Reading a minibinder interface on methionine-tRNA ligase

A methionine sits in a loop of the target site, in the company of leucines, isoleucines and many lysines. The target is the tRNA-binding domain of methionine-tRNA ligase from Methanococcus vannielii, and the binder is a helical protein of 73 residues.

Target: YFTKVDLRVGKVLEVEDVKKSKKLYKIIVDLGNEQRQIISGLKGDYEVEELIGKNVIVICNLKPAKLCGVESEGMLLAAESDGIVSLLNIDREISLGSKIH

Starting binder: MSREQLLLILRAIFRDFAKIAKAQIEDKGANEGEEEEIIEEMFETMLHNASDYIEASGLSREEFRRIYLSFFN

Structure prediction before any mutation:
Amino acid sequence: YFTKVDLRVGKVLEVEDVKKSKKLYKIIVDLGNEQRQIISGLKGDYEVEELIGKNVIVICNLKPAKLCGVESEGMLLAAESDGIVSLLNIDREISLGSKIH
Amino acid sequence: MSREQLLLILRAIFRDFAKIAKAQIEDKGANEGEEEEIIEEMFETMLHNASDYIEASGLSREEFRRIYLSFFN
């Protein structure tokens, strides 16, 4: 019986294009006590340079899935409206892995 | 966390998977049959990936399918 969403603060460490994809990035996110690989459709919305070092909010209790032949271990939260994608961010400096309440 | 908040997060998960499926379709230059296959395979992947969230939601498989497919219009 599952009743809890697990959202945590992470930081983008690495961003690579997914081979032959116009829309997908492979992103390595640091959560403090671990790093995770996440597949995200942010290509065209964010440049790699914008993403590196950015604080992000990660859904941490999804089961791993293989997406486009690549393992993905979470999801980045974003707002999307009128063709604009905006990643959720953290206002003040806080430890990586901090839980969102 | 309220059920309403859970359903909002679940809908965001569905949107993300649909976006990934759309990227896959575009990248492959998928024909109609291939497109449907990619959409269905990603749906099954989503059900596994978010199974704990889905189970907690109380929604039926048909409801999940309907929500997921709504992102492909």

Every structure and binding outcome here is computed, and none has been checked by experiment. Each design is compared with the reference, the best design so far. Substitutions are always in the binder, and the residues they touch are the target's.

Problem. We change Q to L at position 24 and Y to F at position 53. Q24 rests against target C68, while Y53 touches F2, V5, N61 and L62 and hydrogen-bonds to N61. How does this design stack up against the reference on predicted binding?

Solution. Roughly level, so the reference stays. L24 still meets C68. F53 gives up F2 and the hydrogen bond, suggesting that the tyrosine hydroxyl is dispensable.

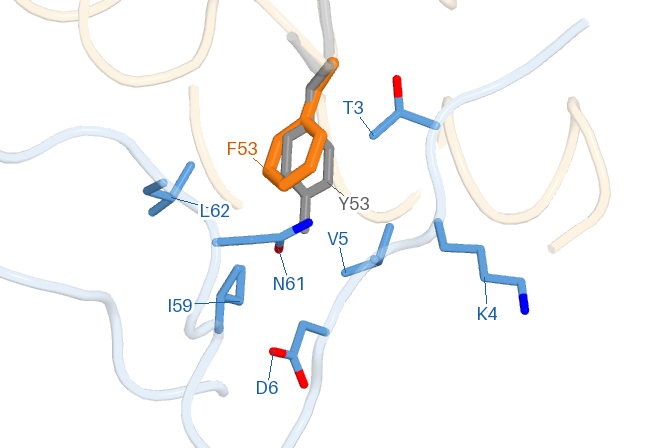
Y to F at position 53 near V5, N61 and L62, with the old side chain gray, the new one orange and target residues blue. Here and below, any dashes link polar atoms that lie close in one sampled model; the text counts only contacts that most of the models share.

Problem. Take K to E at position 28 and N to S at position 49. K28 has no steady partner; N49 lies against L62 and A65 and hydrogen-bonds to the K63 backbone. Does the pair improve predicted binding, or is it a liability?

Solution. It improves it, and this design becomes the reference. S49 keeps the backbone bonds but leaves L62 and A65, and binder I13 now reaches L62. E28 touches nothing steadily, though its charge may suit a lysine-rich site. Neither substitution can be credited alone.

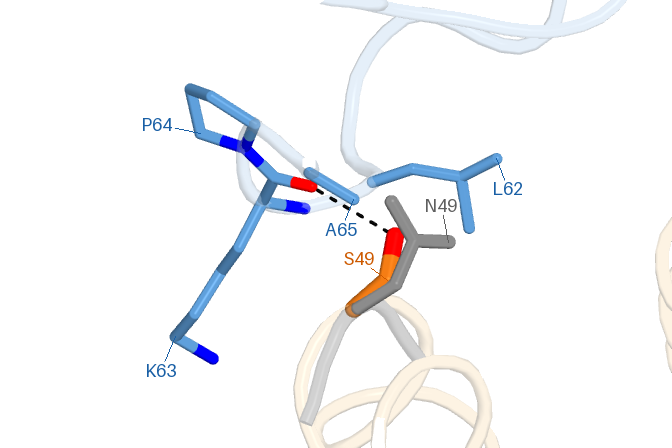
N to S at position 49, beside target L62, K63 and A65.

Problem. Consider K to N at position 19 and Y to S at position 53. Binder K19 hydrogen-bonds to the G41 backbone and forms salt bridges with D45 and E80. Y53 now covers V5, I59, N61 and L62. Would one anticipate weaker predicted binding?

Solution. No, comparable binding is predicted, and the reference stands. N19 hydrogen-bonds to E80, and S53 to the K4 backbone. Binder L6 and I9 gain contacts with K4 and V5, perhaps offsetting the losses.

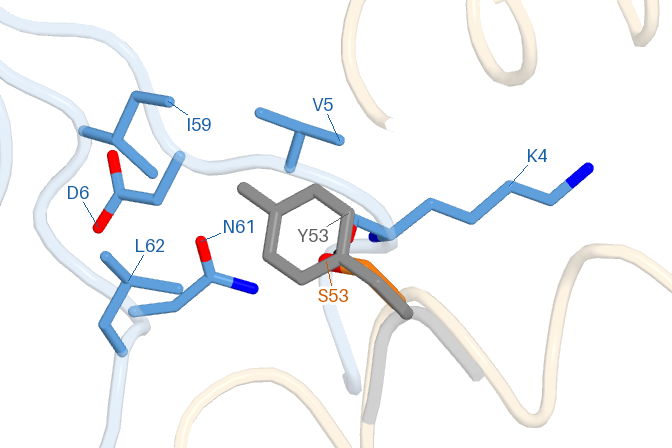
Y to S at position 53, near target K4, V5 and N61.

Problem. Try K to R at position 19, the lysine that meets G41, D45 and E80, and A to L at position 56, which touches K4. Could this cost the binder some of its modelled grip?

Solution. Yes, the predicted grip loosens, and we discard the pair. R19 keeps the E80 salt bridge but loses D45 and the G41 hydrogen bond; L56 still touches K4. Asparagine also lacked those bonds, so bulk at either position may be the likelier cause.

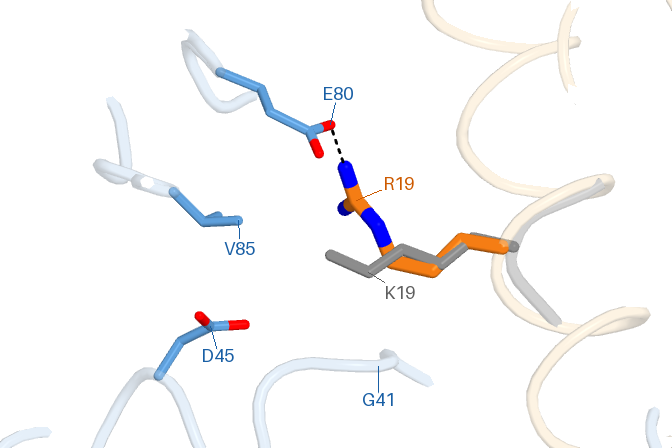
K to R at position 19, among target G41, D45 and E80.

Problem. We change L to M at position 6, which only grazes V5, and A to E at position 56, against K4. Where does predicted binding stand?

Solution. About level, leaving the reference unchanged. M6 finds no steady partner. E56 leans on K4 without forming a salt bridge, which may be why the charge brings nothing.

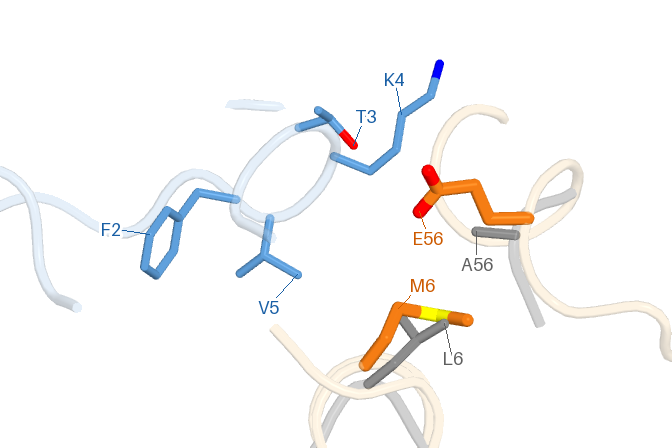
A to E at position 56 and L to M at position 6, near target K4 and V5.

Problem. Take I to F at position 13 and R to Y at position 15. I13 nestles against I59, L62 and M75, and R15 hydrogen-bonds to the A78 backbone. Is this a predicted improvement or a liability?

Solution. A large liability, so it is dropped. F13 keeps the same partners and Y15 moves to E80, but binder Y53 loses I59 and its hydrogen bond to the D6 backbone. A rigid ring at 13 may crowd this nonpolar patch, although Y15 could share the blame.

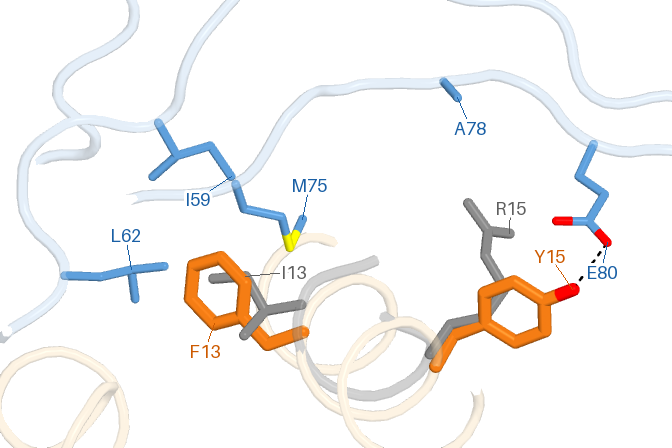
I to F at position 13 and R to Y at position 15, with target I59, L62, M75, A78 and E80.

Problem. Consider Y to M at position 53 and F to S at position 64. Y53 covers V5, I59, N61 and L62, hydrogen-bonding to N61 and the D6 backbone; F64 has no steady target contact. Is this design predicted to bind less well than the reference?

Solution. No, better binding is expected, and this is the new reference. M53 touches V5, N61 and L62 without hydrogen bonds, while binder L6 and I9 gain K4 and V5. Flexible methionine may let the helices settle, though S64 could contribute from outside the interface.

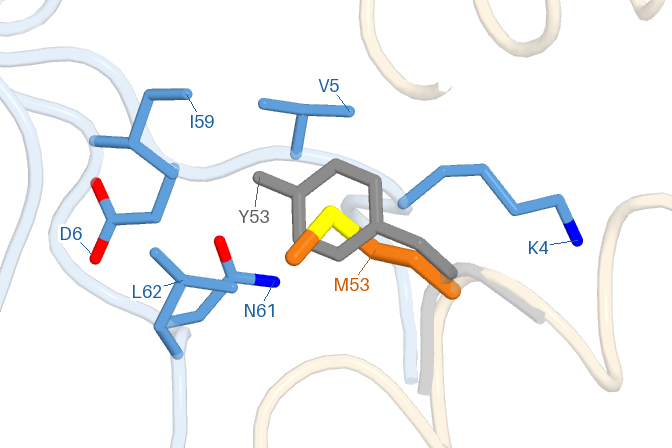
Y to M at position 53, near target V5, N61 and L62.

Problem. Try F to P at position 17, which rests on L67, and M to D at position 53, which meets V5, N61 and L62. Could the modelled grip suffer?

Solution. Yes, the predicted grip loosens greatly, and the reference stays. P17 trades L67 for M75; D53 hydrogen-bonds to N61 but leaves L62. Proline probably disturbs the first helix, and a charge beside V5 may add to the cost.

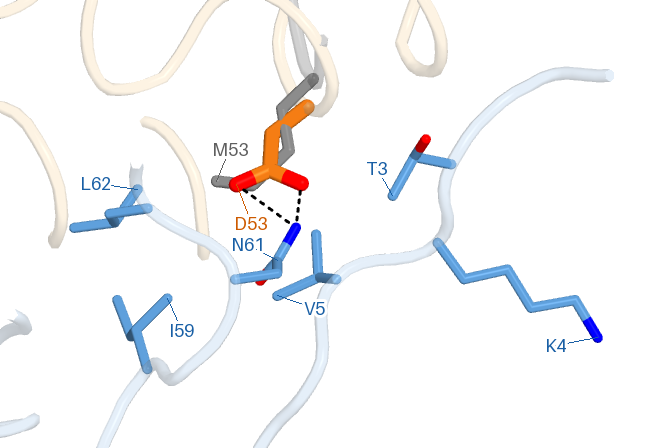
M to D at position 53, near target V5, N61 and L62.

Problem. We change E to D at position 40, which has no steady partner, and A to P at position 56, against K4. How does the design compare in predicted binding?

Solution. Roughly level, and it is not kept. Neither new residue holds a target contact, so touching K4 from position 56 appears optional.

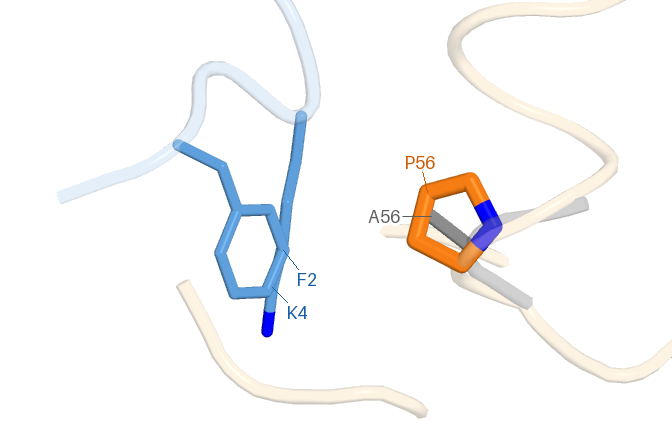
A to P at position 56, near target F2 and K4.

Problem. Take M to A at position 42, which lies on L67, and A to R at position 50, which just brushes L62. Does predicted binding gain or suffer?

Solution. It suffers badly, and we keep the reference. A42 loses L67. R50 reaches L62 and the K63 backbone, but binder S49 loses a hydrogen bond to K63 and I13 loses L62. Arginine may displace its neighbours, and uncovering L67 may also hurt.

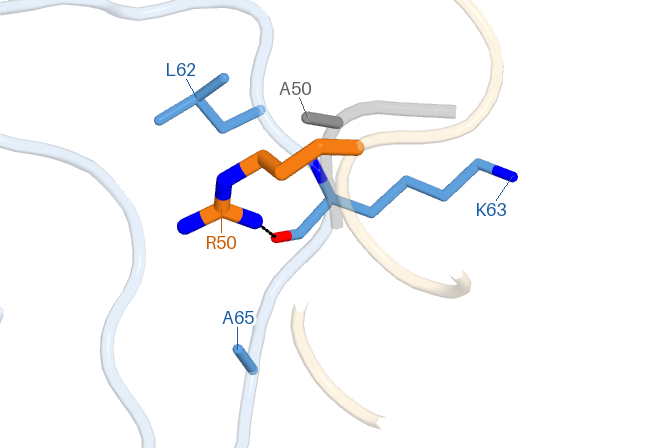
A to R at position 50, beside target L62 and K63.

Problem. Consider I to Y at position 20, which contacts L24 and L67, and A to W at position 50, at the edge of L62. Would one anticipate a drop in predicted binding?

Solution. Yes, far weaker binding is predicted, so neither is carried forward. Y20 adds I39, including a backbone hydrogen bond, and W50 spreads over I59, N61 and L62. Yet binder I13 again loses L62, suggesting that large side chains disturb a snug fit even while adding contacts.

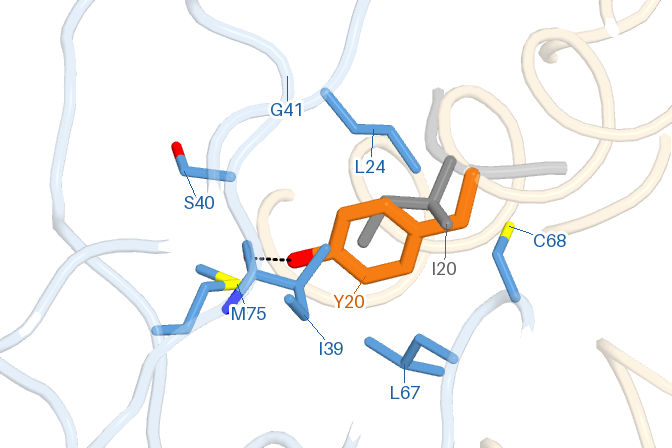
I to Y at position 20, among target L24, I39 and L67.

Problem. Try E to L at position 26, which forms a salt bridge with K23, and H to S at position 48, which skims K63 and P64. Could the modelled grip slip?

Solution. No, the predicted grip stays about the same, as does the reference. L26 lies along K22 and K23, and S48 hardly meets K63. The nonpolar stems of the lysines may compensate for the lost salt bridge.

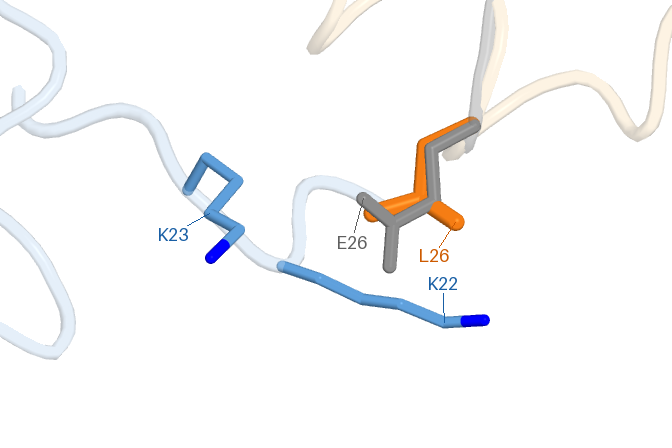
E to L at position 26, beside target K22 and K23.

Problem. We change I to L at position 13, against I59, L62 and M75, and I to A at position 20, against L24 and L67. How does predicted binding compare?

Solution. It falls far behind, and the design is set aside. L13 loses I59, while A20 loses its leucine partners and only grazes C68. Both nonpolar patches are probably underfilled, though their shares of the loss cannot be separated.

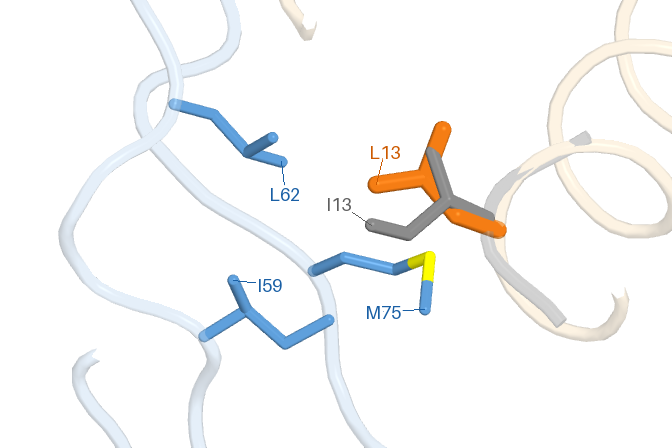
I to L at position 13, with target I59, L62 and M75.

Problem. Take D to H at position 16, which touches M75, and E to Q at position 34, which has no steady partner. Is this a predicted help or a liability?

Solution. Neither, and the reference holds. H16 still touches M75 and Q34 remains without a partner, so neither acidic charge seems essential.

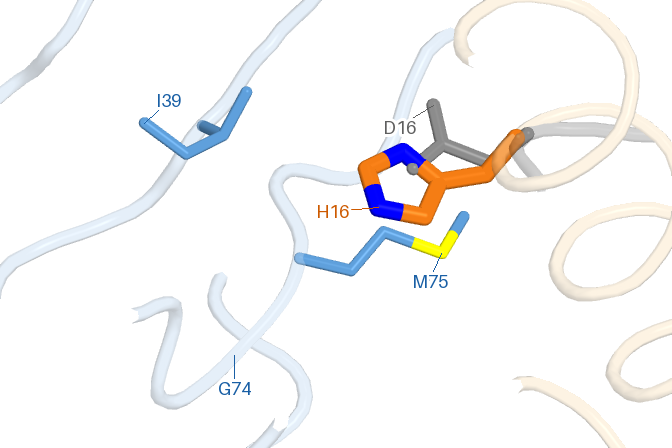
D to H at position 16, beside target M75.

Problem. Consider E to M at position 26, paired with K23, and D to W at position 27, which hydrogen-bonds to S21 and the K22 backbone. Should we expect the modelled binding to weaken?

Solution. Yes, weaker binding is predicted, and the pair is dropped. M26 touches K23, and W27 lies over target K19, K20 and S21 without the hydrogen bonds. Since leucine was tolerated at 26, losing D27 is the likelier cause.

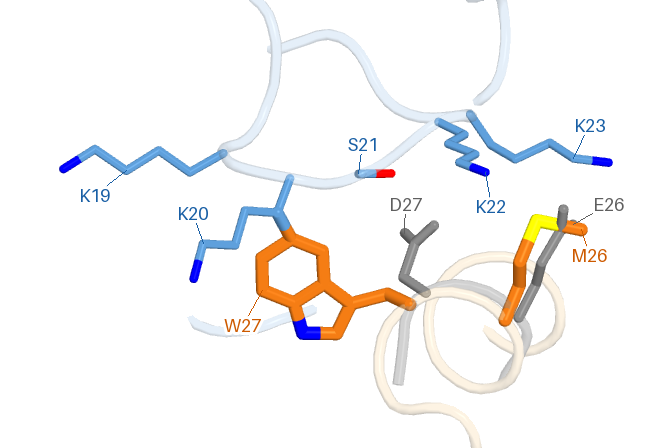
D to W at position 27 and E to M at position 26, along target K19 to K23.

Problem. Try I to L at position 9, which touches V5, and I to Y at position 13, which meets I59, L62 and M75. Could this cost modelled grip?

Solution. Yes, the predicted grip loosens sharply, and the reference remains. L9 adds I59, while Y13 loses it. Every design that replaces I13 fares far worse, suggesting that its branched shape matters, though each carries a second substitution.

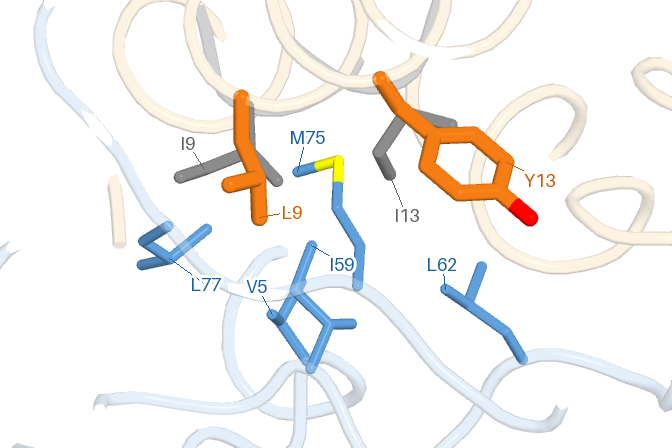
I to Y at position 13 and I to L at position 9, with target V5, I59, L62 and M75.

The best design overall therefore carries K to E at position 28, N to S at position 49, Y to M at position 53 and F to S at position 64. Its modelled interface is confident, and it is predicted to bind far better than the starting design.

Final binder: MSREQLLLILRAIFRDFAKIAKAQIEDEGANEGEEEEIIEEMFETMLHSASDMIEASGLSREESRRIYLSFFN

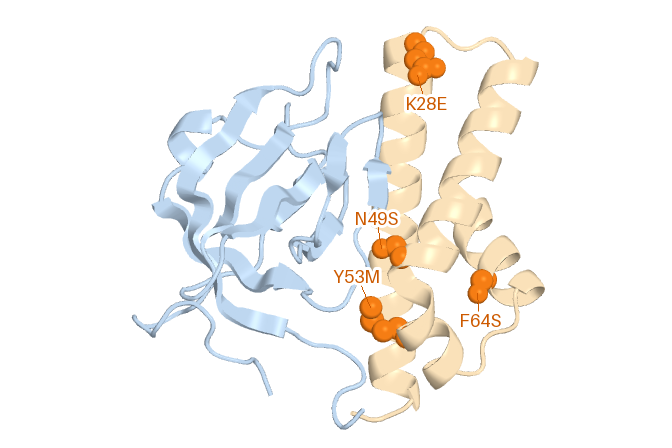
The final complex, with the target pale blue, the binder pale orange and side chains that differ from the start as orange spheres.

What does this target want? The predictions favor a closely fitted nonpolar core: isoleucine at binder position 13 against target I59, L62 and M75, isoleucine at 20 against L24 and L67, and F17 and M42 also covering L67. They favor methionine at 53 over V5 and L62, and a small residue at 50.

Around that core, they favor serine at 49 bonding to the K63 backbone and aspartate at 27 bonding to S21 and K22. Lysine at 19 suits D45 and E80, though asparagine is tolerated, and positions 16, 26 and 56 allow some variety. Because the substitutions come in pairs, these preferences are inferences. The predictions argue against rings at 13, 20 or 27, bulk at 50, shrinking 20 or 42, proline at 17 and aspartate at 53.